# Substitutions in a minibinder against an actinomycete oxidoreductase domain

The target was an oxidoreductase molybdopterin-binding domain-containing protein from Actinomycetes.

Target sequence: MRHPATVRLHGHLDRPAELTVGQLRDLPSHRVEVTFDCRTEGEQRHGYEGPTLWDVLCAAGPRVDLAARKPRLKFLLAVTGSDGHRAVVSWAEIDPDFGGQRILLATSMDGAPLDESGPQLVVPADHCGARYVSGVTAVWLGPVPGPEPAGAEAVGAEAVGAEGVASGRVPTGPPAAEPAGAARR

Starting binder sequence: SKLSKEEIEEYLKELEKIIKKYPDKSAGFVARVLYQILLQLKRRGSNSEEDVERVRKVLKRIYELVRKQ

Modelled complex:
């Protein structure tokens, strides 16, 4: 029996969790049909089904004051796939009070279940498929890094092993977007 | 609105019990989603018949999942 794929929810959360694709499928489900451009395969058309990223985040209890509007805007989600591809989704994109976009953590594609490969990030408003992270293994919630503080020269040693700044990176500002096309893998 | 503050608070208490009893099961995860939906309705201070139907539908799903466990 194969080990089912799971997604770890971590970061600024009161109720961190790890969910299988089957458990994701049991959340309130949505269906979207999308068209996007893939660098290697051209135009792609697919039907996806699964929970919204917003509902998945809600299941983990975001440690964010939902009564105040502006403090929410500094938060973002980092979505990591099994091949290490990462995409960023801003809080405002998925919050019903703002963009309310139906971004999914899909559990099926074109009727085929994703239990073994892991869920798919689906971003219906994107024309390019680069944010379609396949085999999602983790969703992290955290505030956008601020400007480097005055003592930042010493941060490199302290930042080693820090969540969200792995691999020796020093937080100096928002991550740069990469047009990798890896979401089509 | 169709749901009073007191009714929402009663649902929140029931959902907390389900979340504690099934912390790593689908019923618990769906209960966490409904918990946030109800908090949003409580914060908004009003709700529609559509909101109530959504709450009832998700609650029904939770109890179906409890029976299957």
């Amino acid at each position: 029996m194969r080990h089912p794929a799971t997604v770890r929810l971590h970061g600024h959360l009161d109720r961190p969790a790890e969910l299988t694709v089957g458990q994701l499928r049991d959340l309130p489900s949505h269906r979207v049909e999308v068209t996007f451009d893939c660098r290697t395969e051209g135009e792609q058309r697919h039907g996806y089904e699964g929970p919204t990223l917003w509902d998945v985040l809600c299941a983990a209890g975001p440690r964010v004051d939902l009564a105040a509007r502006k403090p929410r805007l500094k938060f973002l989600l980092a979505v990591t796939g099994s091949d290490g591809h990462r995409a960023v989704v801003s809080w405002a994109e998925i919050d019903p009070d703002f963009g309310g976009q139906r971004i999914l953590l899909a559990t099926s594609m074109d009727g085929a279940p994703l239990d073994e490969s892991g869920p798919q990030l689906v971003v219906p408003a994107d024309h390019c498929g680069a944010r379609y992270v396949s085999g999602v293994t983790a969703v992290w919630l955290g505030p956008v890094p601020g400007p480097e503080p005055a003592g930042a020269e010493a941060v490199g040693a302290e930042a080693v092993g820090a969540e969200g700044v792995a691999s020796g990176r020093v937080p100096t500002g928002p991550p740069a977007a990469e047009p990798a096309g890896a979401a089509r893998r | 609105s169709k749901l009073s503050k007191e009714e929402i608070e009663e649902y929140l208490k029931e959902l907390e019990k389900i979340i504690k009893k099934y912390p790593d099961k689908s019923a618990g995860f769906v209960a966490r989603v409904l918990y946030q939906i109800l908090l949003q309705l409580k914060r908004r201070g009003s709700n529609s018949e559509e909101d109530v139907e959504r709450v009832r539908k998700v609650l029904k799903r939770i109890y179906e999942l409890v029976r299957k466990q």

All structures and outcomes described here were computed, and no affinity was measured.

## Helix 2 and the flanking helices

V30M/R43I, in helix 2, made computed binding go down sharply relative to the starting design, which served as the first reference. Met30 kept valine's contact with target Leu27 and reached Pro28, while Ile43 touched target Ala67 as well as the Leu66 that arginine had covered. Binder Leu65, however, lost contact with target Asp26. Neither substitution could be blamed alone.

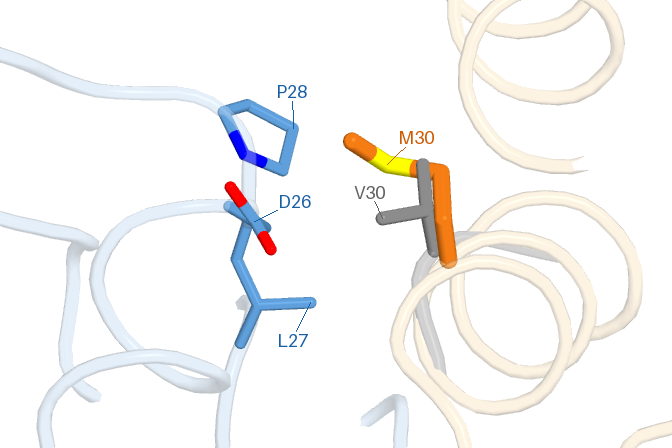
V30M beside target Asp26, Leu27 and Pro28, with the old side chain in gray, the new one in orange and target residues in blue. In every panel, a dashed line is a polar contact in that particular model; only those that persist from model to model count as bonds in the text.

Q40N/L65H was predicted to bind far worse. In helix 2, Gln40 had grazed target Pro96 and Asp97, whereas the shorter Asn40 grazed Trp54 and Leu66. In helix 3, His65 lay against target Asp26 as leucine had. Binder Arg43 gained a salt bridge to target Asp97, but binder Asp24 and Phe29 both let go of target Gln23, possibly the more costly change.

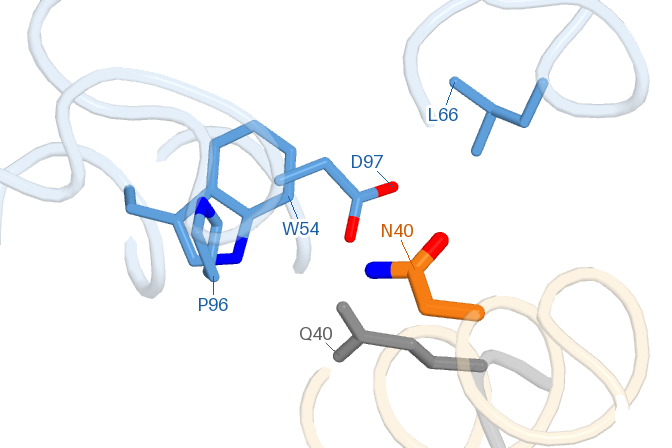
Q40N with target Trp54, Leu66, Pro96 and Asp97.

With V30I alone, predicted affinity fell steeply. Val30 had rested on target Leu27, and the mutant could not be placed reliably on the target. One extra methylene may have been hard to accommodate in this background, but there were no dependable contacts to test that idea against.

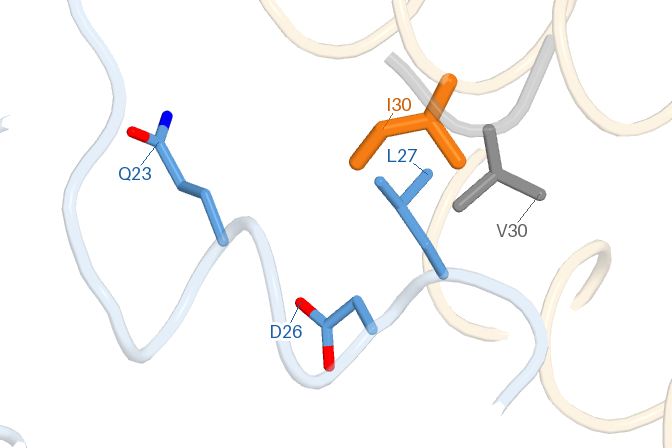
V30I near target Gln23, Asp26 and Leu27.

F29L left computed binding about the same. The aromatic ring in helix 2 had covered target Ala17, Leu19 and Gln23, while leucine only brushed Leu19, Gln23, Leu27 and Ala59. The backbone hydrogen bond between binder Asp24 and target Gln23 disappeared, and binder Gln40 gained a hydrogen bond to target Asp97. A smaller hydrophobic residue seemed adequate, but the reference kept phenylalanine.

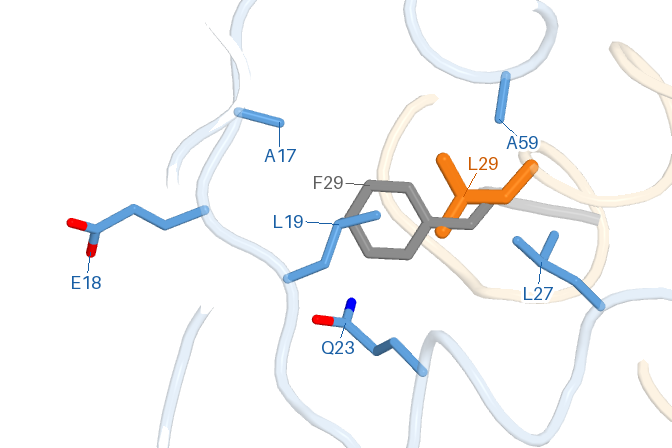
F29L among target Ala17, Leu19, Gln23, Leu27 and Ala59.

V30Y/V33K/Q36V came out far behind in the prediction. The original residues had lain on target Leu27 (Val30), on Pro28, Asp55 and Ala59 (Val33), and on Cys58 (Gln36). The mutant docked differently: Tyr30 hydrogen-bonded to target Pro96 and Asp97, Lys33 paired with Asp97 but approached the positive Arg72, and Val36 touched Cys58, Pro62 and Leu66. Replacing two compact valines with a large ring and a charge probably spoiled the original fit.

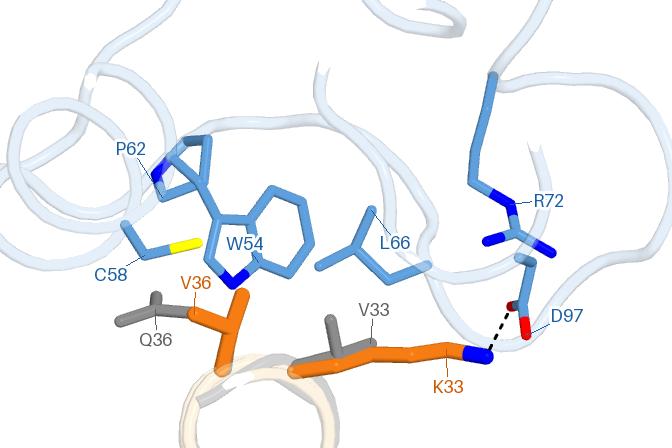
V33K and Q36V with target Trp54, Cys58, Pro62, Leu66, Arg72 and Asp97, the old binder overlaid on the new pose.

The modelled interaction became much weaker with I19G/S26A. Ile19 in helix 1 had just reached target Arg15, and glycine made no lasting contact. Ser26, early in helix 2, had hydrogen-bonded to target Asp26, which alanine cannot do with its side chain. The binder shifted and its contacts with target Gln23 were lost. The missing hydroxyl was a plausible cause, although glycine could also have destabilized helix 1.

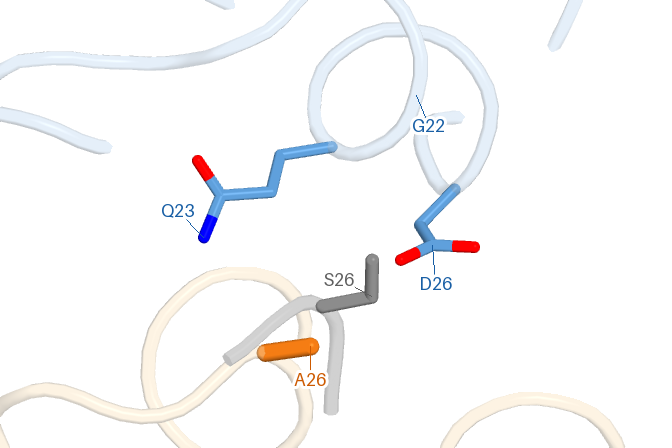
S26A beside target Gly22, Gln23 and Asp26.

## Position 32 and the surrounding surface

R32F made little difference to predicted affinity. Arg32, in helix 2, had lain against target Arg15 and Ala59 and donated a hydrogen bond to the Ala59 backbone. Phenylalanine gave up that bond, kept both packing partners and added Gly61. Binder Phe29 also reached target Ala59, and binder Gln40 bonded to target Asp97, so the lost bond was either dispensable or offset.

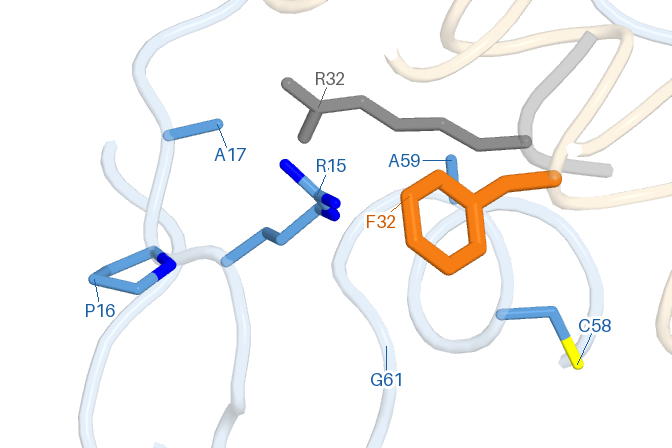
R32F with target Arg15, Ala17, Cys58, Ala59 and Gly61.

F29M/R32Q came out level with the reference in the prediction. Met29 contacted target Leu19, Leu27 and Ala59 in place of the ring's Ala17, Leu19 and Gln23. Gln32 left target Ala59 and hydrogen-bonded to Arg15. Both positions appeared to accept varied side chains, and neither substitution was retained.

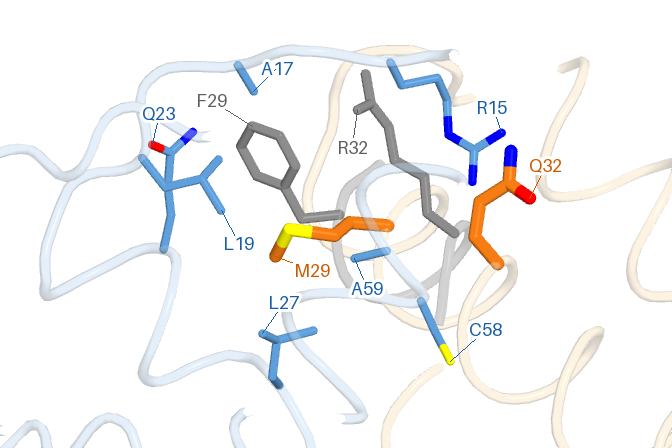
F29M and R32Q with target Arg15, Ala17, Leu19, Gln23, Leu27 and Ala59.

Computed binding went up with K20E/I37R, which became the reference. Neither position 20 in helix 1 nor position 37 in helix 2 touched the target consistently, before or after substitution, so direct contacts did not explain the gain. Longer-range electrostatics or an effect on the binder's own fold remained possible.

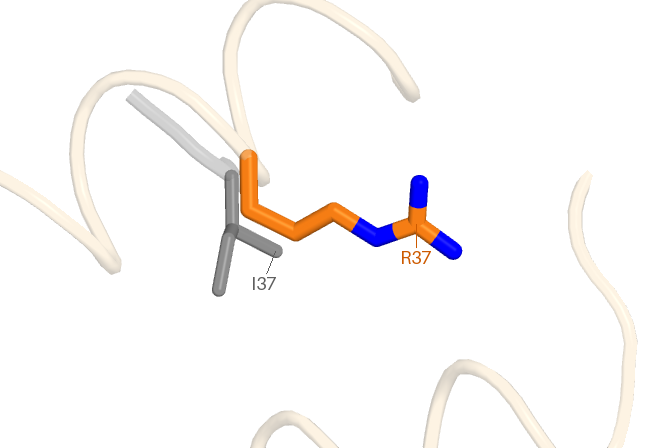
I37R, with no target residue close enough to be drawn.

S26L was predicted to bind much worse than this new reference. Leucine lost serine's hydrogen bond to target Asp26 and leaned on Gln23 instead. The binder shifted, separating its Asp24 and Phe29 from target Gln23 and its Arg43 from target Leu66. Together with the earlier alanine mutant, this suggested that a small hydrogen-bond donor at position 26 helped hold the helix in register.

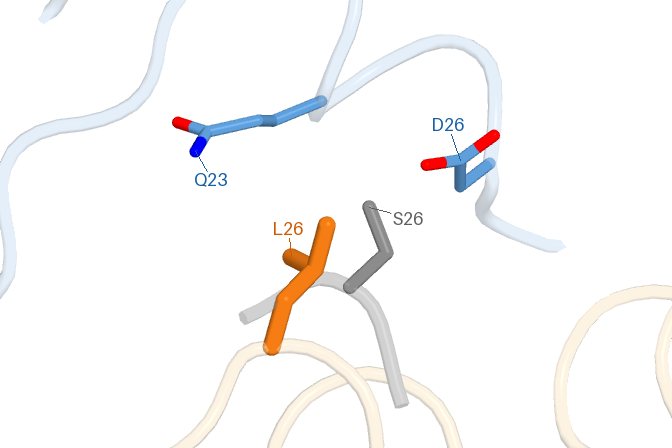
S26L beside target Gln23 and Asp26.

With R32K, the modelled interaction was essentially unchanged. Lysine reproduced arginine's packing on target Arg15 and Ala59 and its hydrogen bond to the Ala59 backbone. It also kept a positive charge close to target Arg15, so the local chemistry hardly differed.

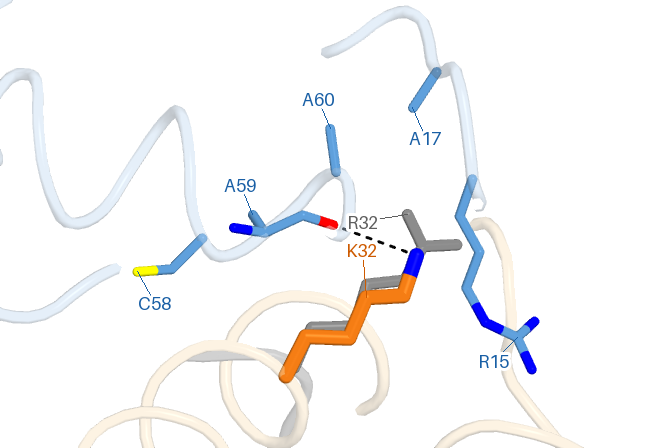
R32K with target Arg15, Ala17, Cys58, Ala59 and Ala60.

R32M raised predicted affinity and was carried into the reference. Methionine kept the contacts with target Arg15 and Ala59, shedding both the backbone hydrogen bond and the like charge. Relief of repulsion may have helped, but uncharged phenylalanine and glutamine had brought no gain in earlier backgrounds, so methionine's flexible, nonpolar shape probably mattered too. Binder Phe29 gained contact with target Ala59, as it had in mutants that made no difference.

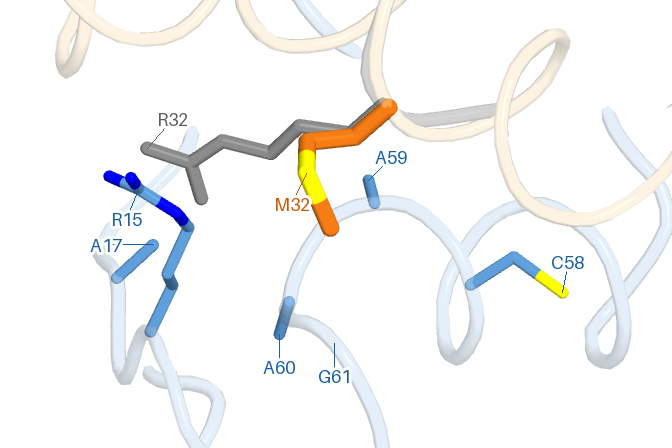
R32M with target Arg15, Ala17, Cys58, Ala59 and Gly61.

## The loop and the interface margins

D24S had no clear effect on computed binding. This residue, in the loop before helix 2, hydrogen-bonded to target Gln23 through its backbone, and serine did the same. A main-chain contact would be expected to depend little on the side chain.

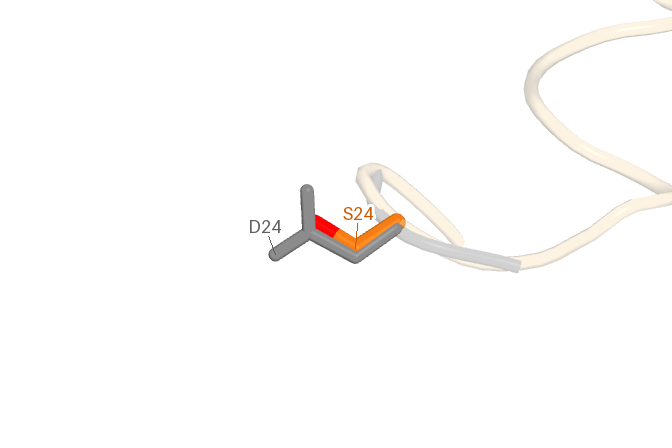
D24S, with no target residue near enough to be shown.

Y63R was likewise predicted to bind about as well as the reference. Neither tyrosine nor arginine at this helix 3 position made a persistent contact with the target, consistent with a site outside the binding face.

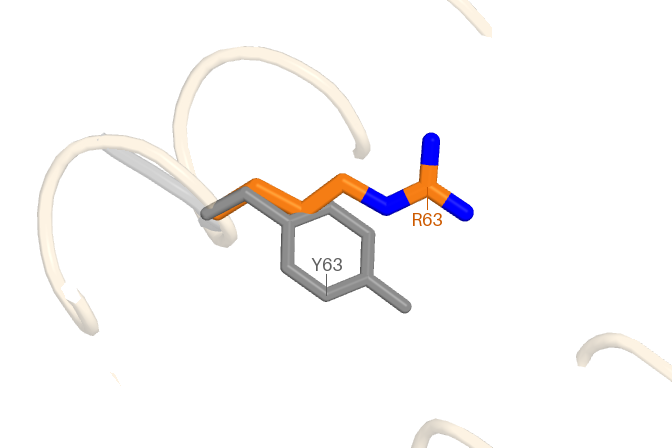
Y63R with the old binder overlaid on the new pose and no target residue close enough to be drawn.

Predicted affinity fell a long way with E20S/F29L/L65Y. In the model of the current reference, Glu20 formed a salt bridge with target Arg15, which serine lost. Leu29 kept target Leu19 and Gln23 but gave up Ala17 and Ala59. Tyr65 added hydrogen bonds to the side chain and backbone of target Asp26, where leucine had only packed, and the salt bridge from binder Arg61 to that aspartate vanished. Because F29L alone had been tolerated earlier, competition for target Asp26 was a plausible, though unisolated, cause.

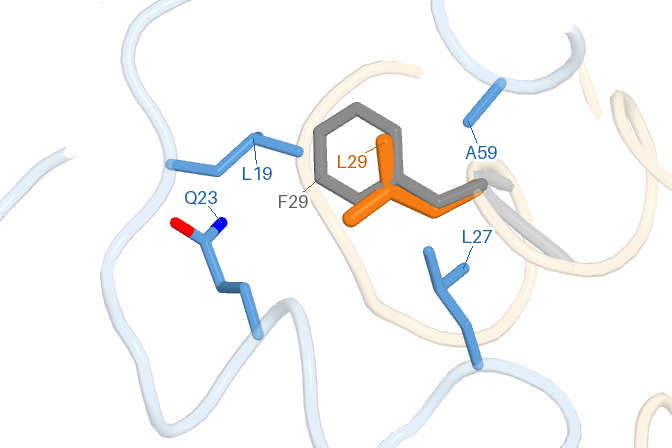
F29L with target Leu19, Gln23, Leu27 and Ala59, the old binder overlaid on the new pose.

R37V left the modelled interaction about as strong as before. Arg37 formed a salt bridge with target Asp55 in the current reference, whereas valine made no regular contact. The ion pair apparently contributed little, perhaps because solvent screened it. The reference kept arginine.

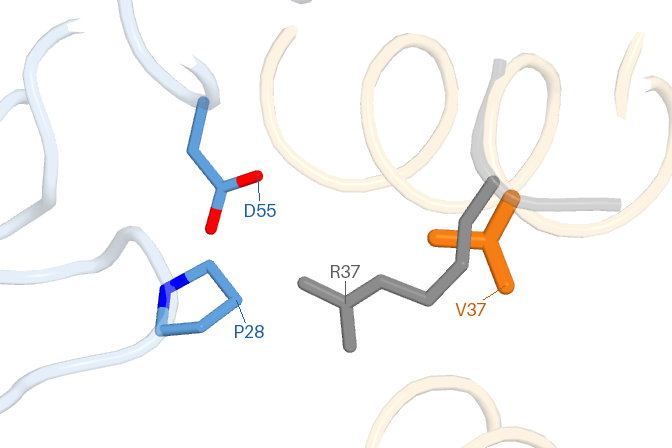
R37V near target Pro28 and Asp55.

## Contacts around target Asp97 and Asp26

Q36V/Q40R/R43I came out ahead in the prediction and became the reference. Val36 rested on target Cys58 as glutamine had. Arg40 turned glutamine's hydrogen bond with target Asp97 into a salt bridge, kept Pro96 and added Trp54. Ile43 lost arginine's hydrogen bond to the target Leu66 backbone but still covered Leu66 and Ala67, and binder Leu39 joined it on Leu66. A charge pair flanked by nonpolar packing seemed to suit this patch, although no single substitution could be credited. Q36V and R43I had each appeared in a much weaker mutant, which showed how a substitution's companions could mask its compatibility.

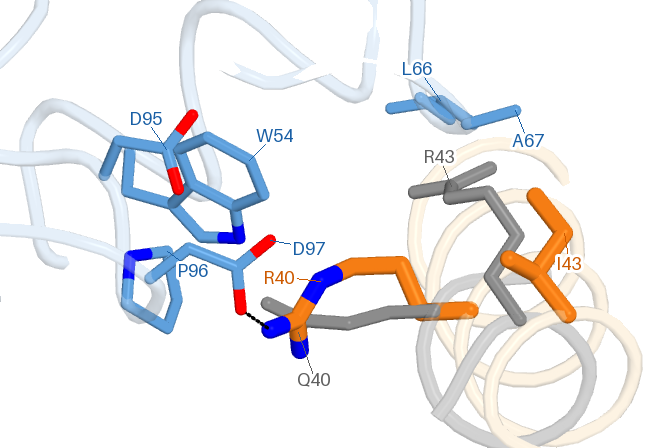
Q40R and R43I with target Trp54, Leu66, Ala67, Pro96 and Asp97.

E20S/V30I/R61K left computed binding roughly where it was and was not adopted. Position 20 had no stable target contact here with either residue. Ile30 added target Asp26 to valine's contact with Leu27. In helix 3, Lys61 replaced arginine's salt bridge to target Asp26 with packing and a hydrogen bond to that residue's backbone. The earlier penalty for V30I thus appeared to depend on context, with either the accompanying substitutions or the improved reference making isoleucine acceptable.

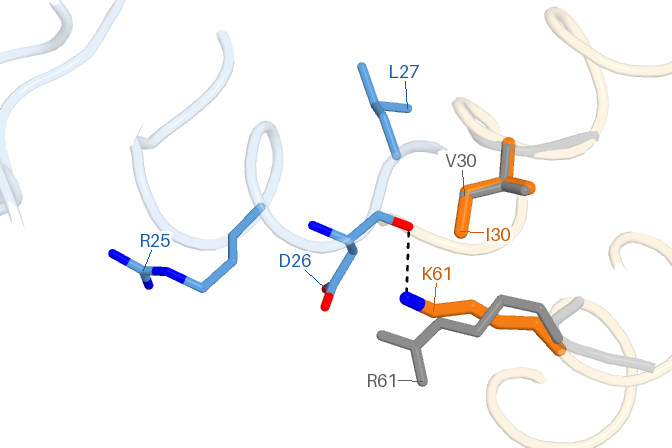
V30I and R61K beside target Arg25, Asp26 and Leu27.

## The complex and the target's preferences

The best design carried K20E/R32M/Q36V/I37R/Q40R/R43I. It was predicted to bind far better than the starting design, with a confidently modelled interface.

Final binder sequence: SKLSKEEIEEYLKELEKIIEKYPDKSAGFVAMVLYVRLLRLKIRGSNSEEDVERVRKVLKRIYELVRKQ

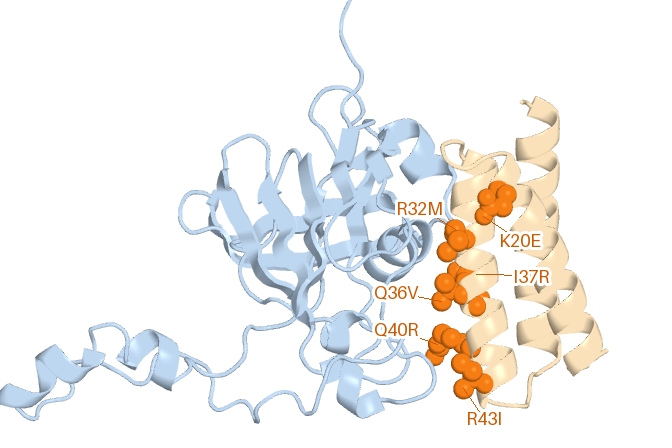
The whole final complex, with the target in pale blue, the binder in pale orange and side chains that differ from the start as orange spheres.

The predictions favored a binder that laid helix 2 across the target, with a polar anchor at each end. At one end, target Asp26 accepted a hydrogen bond from binder Ser26 and was flanked by binder Arg61 and Leu65. At the other, binder Arg40 paired with target Asp97 beside Trp54 and Pro96.

Between and beside these anchors, the favored side chains were mostly nonpolar. Binder Phe29 covered target Ala17, Leu19, Gln23 and Ala59, though leucine or methionine could be tolerated. Compact valines at binder positions 30, 33 and 36 met target Leu27, the Pro28–Asp55–Ala59 patch and Cys58, respectively, and binder Leu39 and Ile43 covered target Leu66. Methionine was preferred at binder position 32, next to target Arg15, and was the only single substitution to raise predicted affinity. Binder positions 24, 37 and 63 each accepted a different side chain with little effect.

The predictions argued against nonpolar residues at binder position 26. They also disfavored methionine or tyrosine at position 30, lysine at 33, glycine at 19, asparagine at 40 and aromatic rings at 65, although each of these was tested only alongside other substitutions.